# Sequence variants of a minibinder against a ParE-like toxin domain-containing protein

The target is a bacterial ParE-like toxin domain-containing protein.

Target sequence: MKSHATGRFWSRYRALPPPVQAQALKQYRLWLRDPTHPSLHFKPVGCLWSVRVTRSVRALGVRDGETMVWFWIGSHDEYERIIKE

Starting binder: SLRDDLDELAAFRRNIMKQFRDFVRKNASTAKNKREAKRVAALLAGVFEALYEDFMEYHRRLQ

Structure prediction before any mutation:
Amino acid sequence: MKSHATGRFWSRYRALPPPVQAQALKQYRLWLRDPTHPSLHFKPVGCLWSVRVTRSVRALGVRDGETMVWFWIGSHDEYERIIKE
Amino acid sequence: SLRDDLDELAAFRRNIMKQFRDFVRKNASTAKNKREAKRVAALLAGVFEALYEDFMEYHRRLQ
């Protein structure tokens, strides 16, 4: 599985609390090694792909074949607020 | 080359947009699913902008 994380993903990452940042790197390295690991909860959500970082924080990507582009990281509450109306 | 990278981005965009259209078609009609589709559309617009920015930054650094 080829992987890219966008500059905007890294900007969101840098805004997270340091413990969450550390957990995100741990989960990313685990995903590279074994994307089926149960702690990742790596699964499609509609046409997006989701990985669990913490109980409340997820990372999102889009997938074309064997290429994954990670573009977003944040809480479920943030995700729900993307469209306000 | 820049042209090759832009061609790859265009192909990627077409594939992801096909996946999005399939998702909308299969999940039409409820208010919940319509809200989710709008959310995903907004995110996808951001994905393509972010990838374009990454390519332009990469090529700027090669100058």
């Amino acid at each position: 599985m080829k992987s890219h994380a966008t500059g905007r993903f890294w900007s969101r990452y840098r805004a997270l609390p340091p413990p969450v940042q550390a957990q995100a790197l741990k989960q990313y390295r685990l995903w590279l090694r074994d994307p089926t690991h149960p702690s990742l909860h790596f699964k499609p959500v509609g046409c997006l792909w989701s990985v669990r970082v913490t109980r409340s924080v997820r990372a999102l990507g889009v997938r074309d074949g064997e290429t994954m582009v990670w573009f977003w990281i944040g809480s479920h509450d943030e995700y729900e607020r993307i469209i306000k109306e | 080359s820049l042209r090759d990278d832009l061609d790859e981005l265009a192909a990627f965009r077409r594939n992801i947009m096909k996946q999005f259209r399939d998702f909308v078609r299969k999940n039409a009609s409820t208010a919940k699913n319509k809200r989710e589709a709008k959310r995903v559309a907004a995110l996808l617009a951001g994905v393509f902008e972010a990838l374009y920015e990454d390519f332009m930054e990469y090529h700027r650094r090669l100058q």

All structures and mutation effects here are inferred from computational predictions, not measured.

1. F23W is predicted to bind the target worse than the starting design, which remains the reference (the best design so far). Either ring at this helix 1 position rests on target loop residue G46. In helix 2, binder E36 and R39 lose their packing against target Y79, so the larger indole may shift how the binder sits.

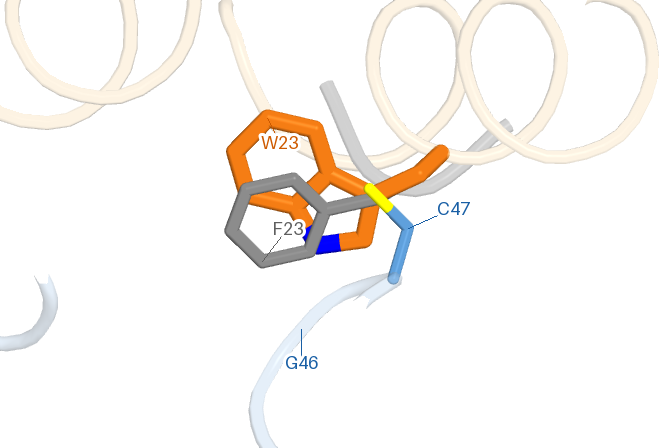
F23W near target G46 and C47, with the old side chain gray, the new one orange and target residues blue. In every panel, a dashed line is a polar contact in that particular model; only those that persist from model to model count as bonds in the text.

2. Taken together, Q19I, R39T and A50H are expected to bind far less tightly than the reference and are dropped. Binder Q19 normally hydrogen-bonds to the target's R63 backbone, R39 forms a salt bridge with target E80, and A50 lies against target T6 and R8. The variant cannot be placed reliably, so lost polar contacts and crowding are only possible causes.

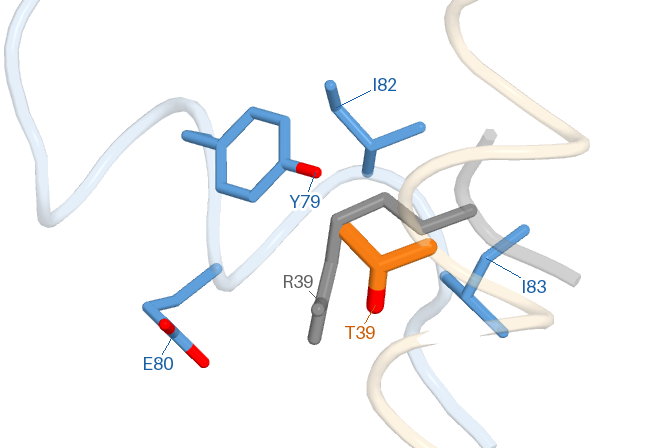
R39T overlaid on the earlier pose, with target Y79, E80, I82 and I83.

3. With F20Y introduced, predicted affinity rises, and this becomes the reference. The helix 1 ring still sits against target C47, which binder F23 now touches too, while binder R39 gains a hydrogen bond to the target's E85 backbone. Tyrosine may suit a partly exposed loop, but its hydroxyl has no evident partner to explain the gain.

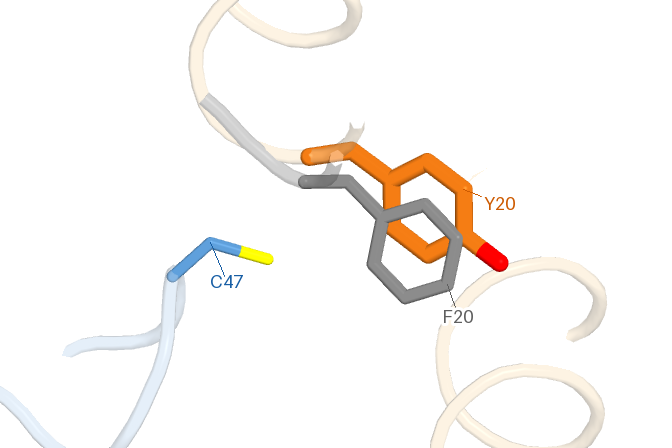
F20Y beside target C47.

4. N15R and E36L yield a tighter binder in the model, and both are carried forward. In helix 1, arginine replaces a hydrogen bond to target D64 with a salt bridge. In helix 2, leucine settles against target I83, which glutamate only grazed. Both matches make chemical sense, but this round cannot divide the credit.

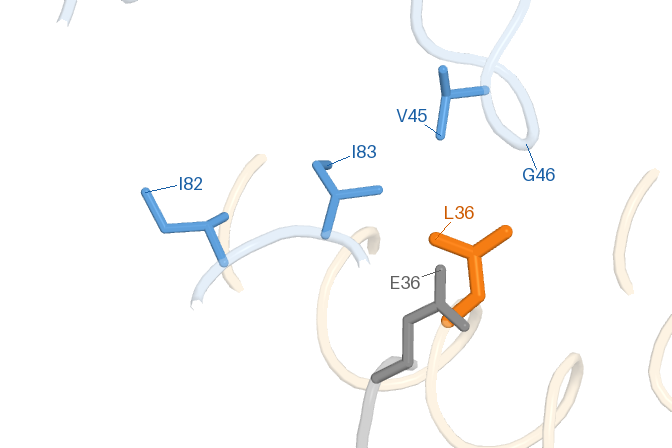
E36L among target V45, G46, I82 and I83.

5. Modelling R15L, R39M and E53N suggests much poorer binding, so the reference stands. The mutations remove the charges that pair binder R15 with target D64 and binder E53 with target R8, along with the arginine lying against the target's C-terminus. Losing two salt bridges is a plausible cause, though there is no dependable structure to check.

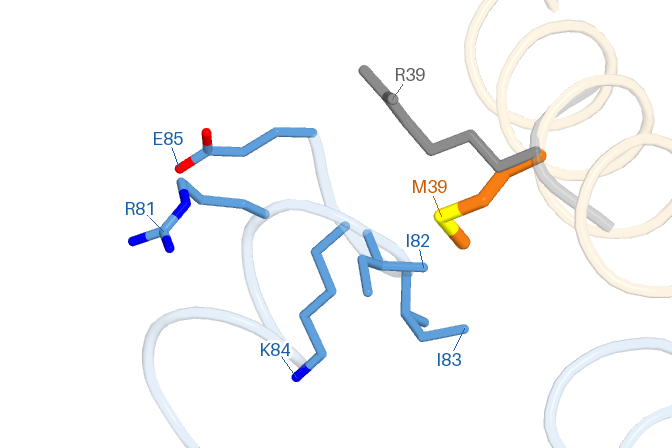
R39M overlaid on the earlier pose, with target residues R81 to E85.

6. According to the prediction, the binder carrying G46D and D54T in helix 2 binds far worse than the reference, and neither is kept. The new aspartate forms a salt bridge with target R8, which glycine hardly reached. Threonine, however, loses the hydrogen bond to the target's G7 backbone and finds no lasting replacement. That bond may matter more than another charge pair.

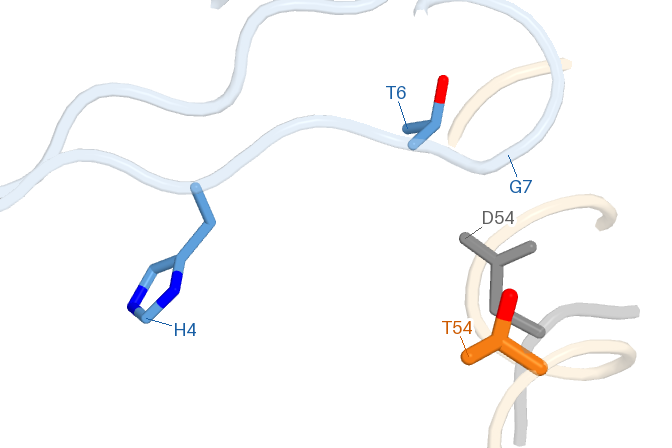
D54T near target H4, T6 and G7.

7. As a set, F12H, Q19W and F23T are expected to bind much less tightly and are discarded. In the reference, these helix 1 positions respectively cover target V62, D64 and V69, hydrogen-bond to the R63 backbone, and lean on target G46. With all three altered and the binding mode uncertain, no single mutation can be blamed.

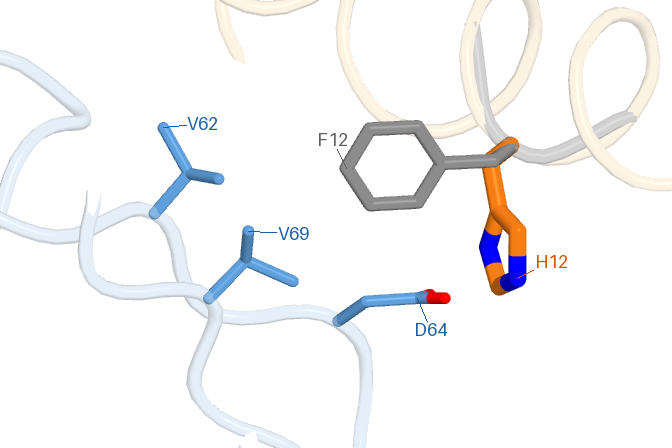
F12H overlaid on the earlier pose, with target V62, D64 and V69.

8. With I16W alone, computed affinity falls sharply, so isoleucine stays. This helix 1 residue lies against D64 on a target strand. The model cannot settle on a placement for the variant, but a reasonable inference is that tryptophan is too bulky for the space.

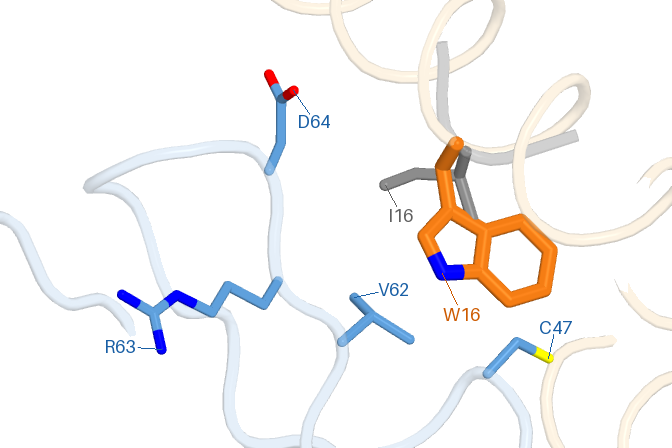
I16W with target C47, V62, R63 and D64.

9. F23Y, V47K and L51S yield a far looser predicted binder and are rejected. Besides changing the ring over target G46, they put a charge where binder V47 meets target F71 and shorten binder L51, which touches target T6. Making this face of helix 2 polar is probably costly, although no trustworthy pose emerges.

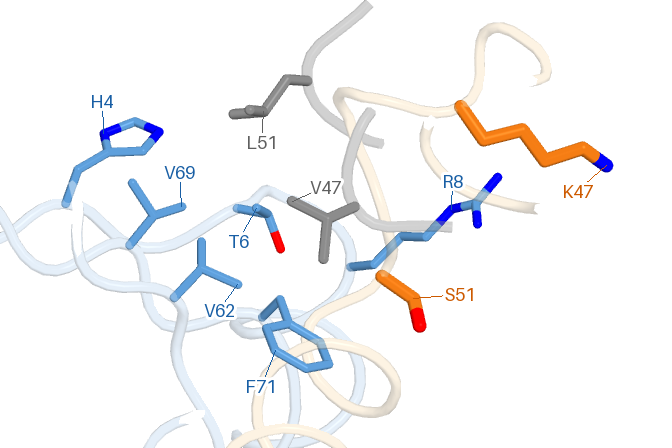
L51S and V47K overlaid on the earlier pose, with target residues including T6, V69 and F71.

10. Modelling F23I, A50L and E53R points to much poorer binding, and the reference is unchanged. The ring over target G46 disappears, leucine adds bulk beside target T6 and R8, and a salt-bridge partner of R8 turns positive. Crowding and repulsion could both contribute, but the variant's geometry is unresolved.

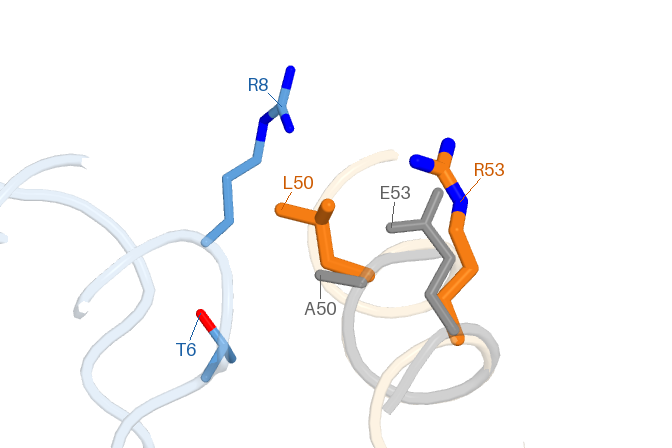
A50L and E53R beside target T6 and R8.

11. The prediction has I16F with R35N binding far worse than the reference, so neither is retained. Phenylalanine contacts target C47 and V62 instead of D64, while binder position 35 only brushes target E85 either way. Binder F12, L43 and L44 lose contact with target V69, I82 and L48, respectively. As in round 8, an aromatic at position 16 may be too large.

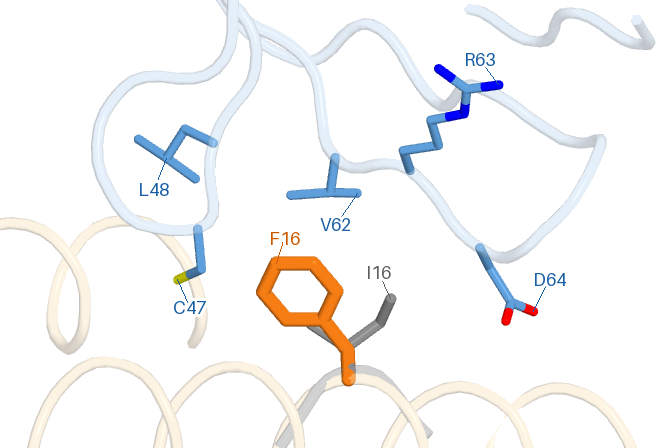
I16F with target C47, L48, V62, R63 and D64.

12. Taken alone, R39H is expected to bind about as tightly as the reference, which keeps its arginine. Histidine gives up packing against target I83 but stays against I82 and E85, hydrogen-bonding to both backbones. This suggests that a hydrogen-bond donor can serve at this helix 2 position without arginine's length or full charge.

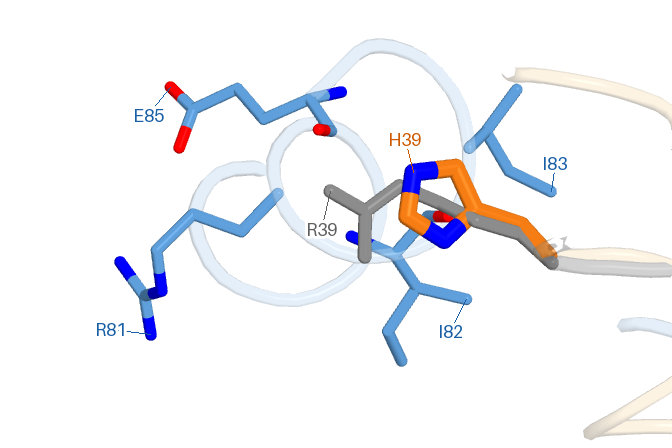
R39H beside target R81, I82, I83 and E85.

13. With F12G, F23W and F55I introduced, modelled affinity rises, and all three enter the reference. Glycine gives up the ring's packing against target V62, D64 and V69, while binder I16 and L44 now reach V62. Tryptophan stays on target G46, and position 55 has no stable target contact before or after. Removing F12 may let the helices seat closer, even though binder E8 approaches the like-charged target D64. F23W alone was unfavorable in round 1, so its companions or the changed background may account for the gain.

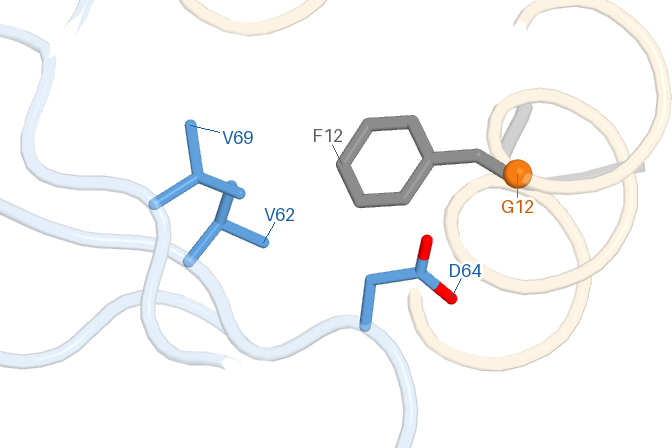
F12G opposite target V62, D64 and V69.

14. L36R and L43F, applied to helix 2, yield a much looser binder in the model and are dropped. Arginine trades nonpolar contact with target V45 and I83 for a hydrogen bond to the I83 backbone. Phenylalanine keeps target F71 and I82 and adds W72, but binder R39 comes off target I83 and binder L44 off target L48. Leucines seem to fit this hydrophobic surface better, though the mutations are not tested separately.

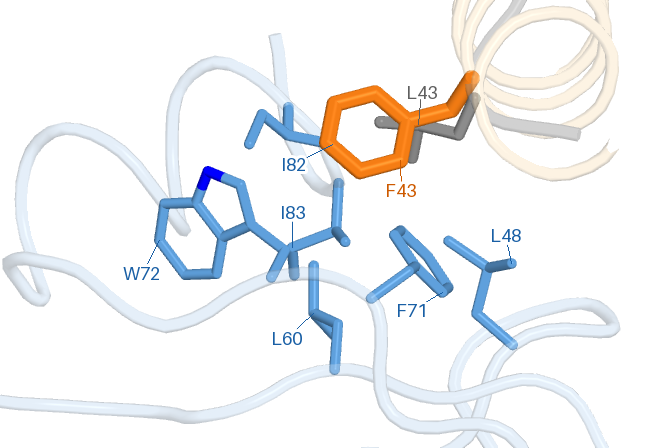
L43F among target L48, L60, F71, W72, I82 and I83.

15. Modelling I16Q, Y20A and L44F suggests far poorer binding, and none is kept. Glutamine makes the contact with target V62 polar, alanine removes the ring on target C47, and phenylalanine enlarges the side chain touching target L48 and V62. Any of these could spoil the fit, and the predicted complex is too uncertain to say which.

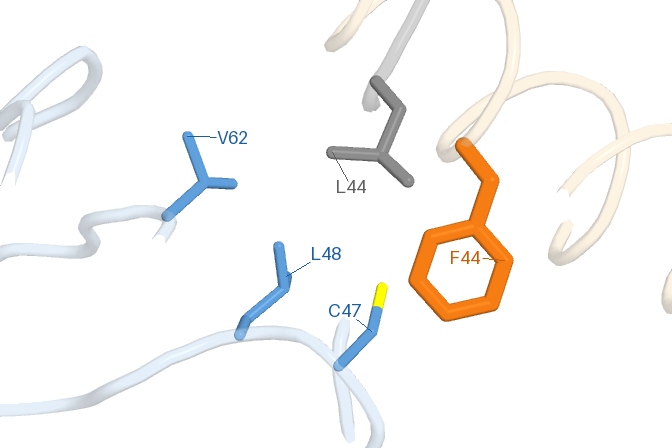
L44F near target C47, L48 and V62.

16. According to the prediction, L51M binds about the same as the reference, so leucine stays. The helix 2 side chain switches from target T6 to target V69, apparently exchanging one packing contact for another of similar value.

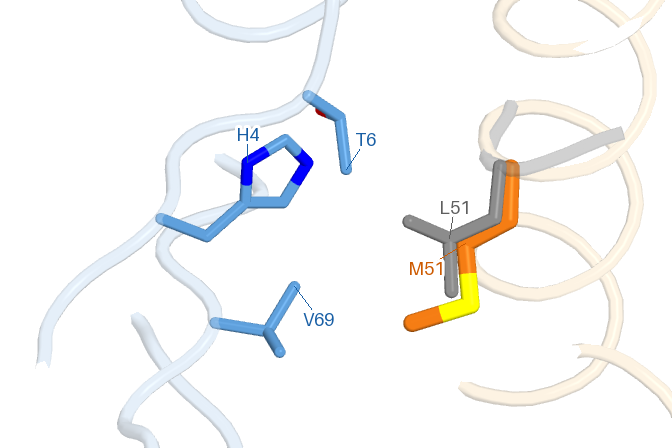
L51M near target H4, T6 and V69.

The best design overall is the round 13 variant, carrying F12G, N15R, F20Y, F23W, E36L and F55I. It is predicted to bind far better than the start, with a confidently modelled interface.

Final sequence: SLRDDLDELAAGRRRIMKQYRDWVRKNASTAKNKRLAKRVAALLAGVFEALYEDIMEYHRRLQ

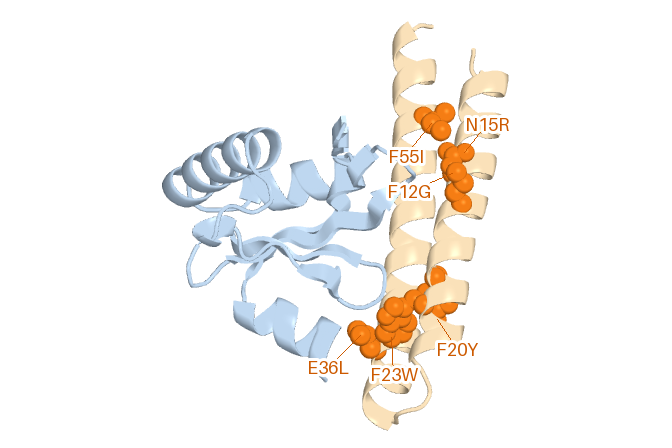
The final complex, with the target pale blue, the binder pale orange and side chains that differ from the start as orange spheres.

The predictions favor an aliphatic face on helix 2. Binder L36, V40, L43, L44 and V47 cover the target surface formed by V45, L48, V62, F71, I82 and I83, and binder position 51 accepts leucine or methionine. On helix 1, they favor a medium-sized hydrophobe such as I16 against target V62, and tyrosine at position 20, the only gain isolated by a single mutation. An aromatic at 23 covers target G46, although tryptophan comes out ahead only alongside F12G and F55I.

Around that core, the favored design pairs binder R15 with target D64, and binder E49 and E53 with target R8, beside a small A50. Binder Q19, D54 and R39 hydrogen-bond to the target backbone, with histidine a comparable option at 39.

The clearest thing to avoid is a large aromatic at binder position 16. On the weaker evidence of combined mutations, the predictions also disfavor extra bulk at 43, 44 or 50, polar or charged residues on the hydrophobic face, and removal of the surrounding salt bridges or backbone hydrogen bonds.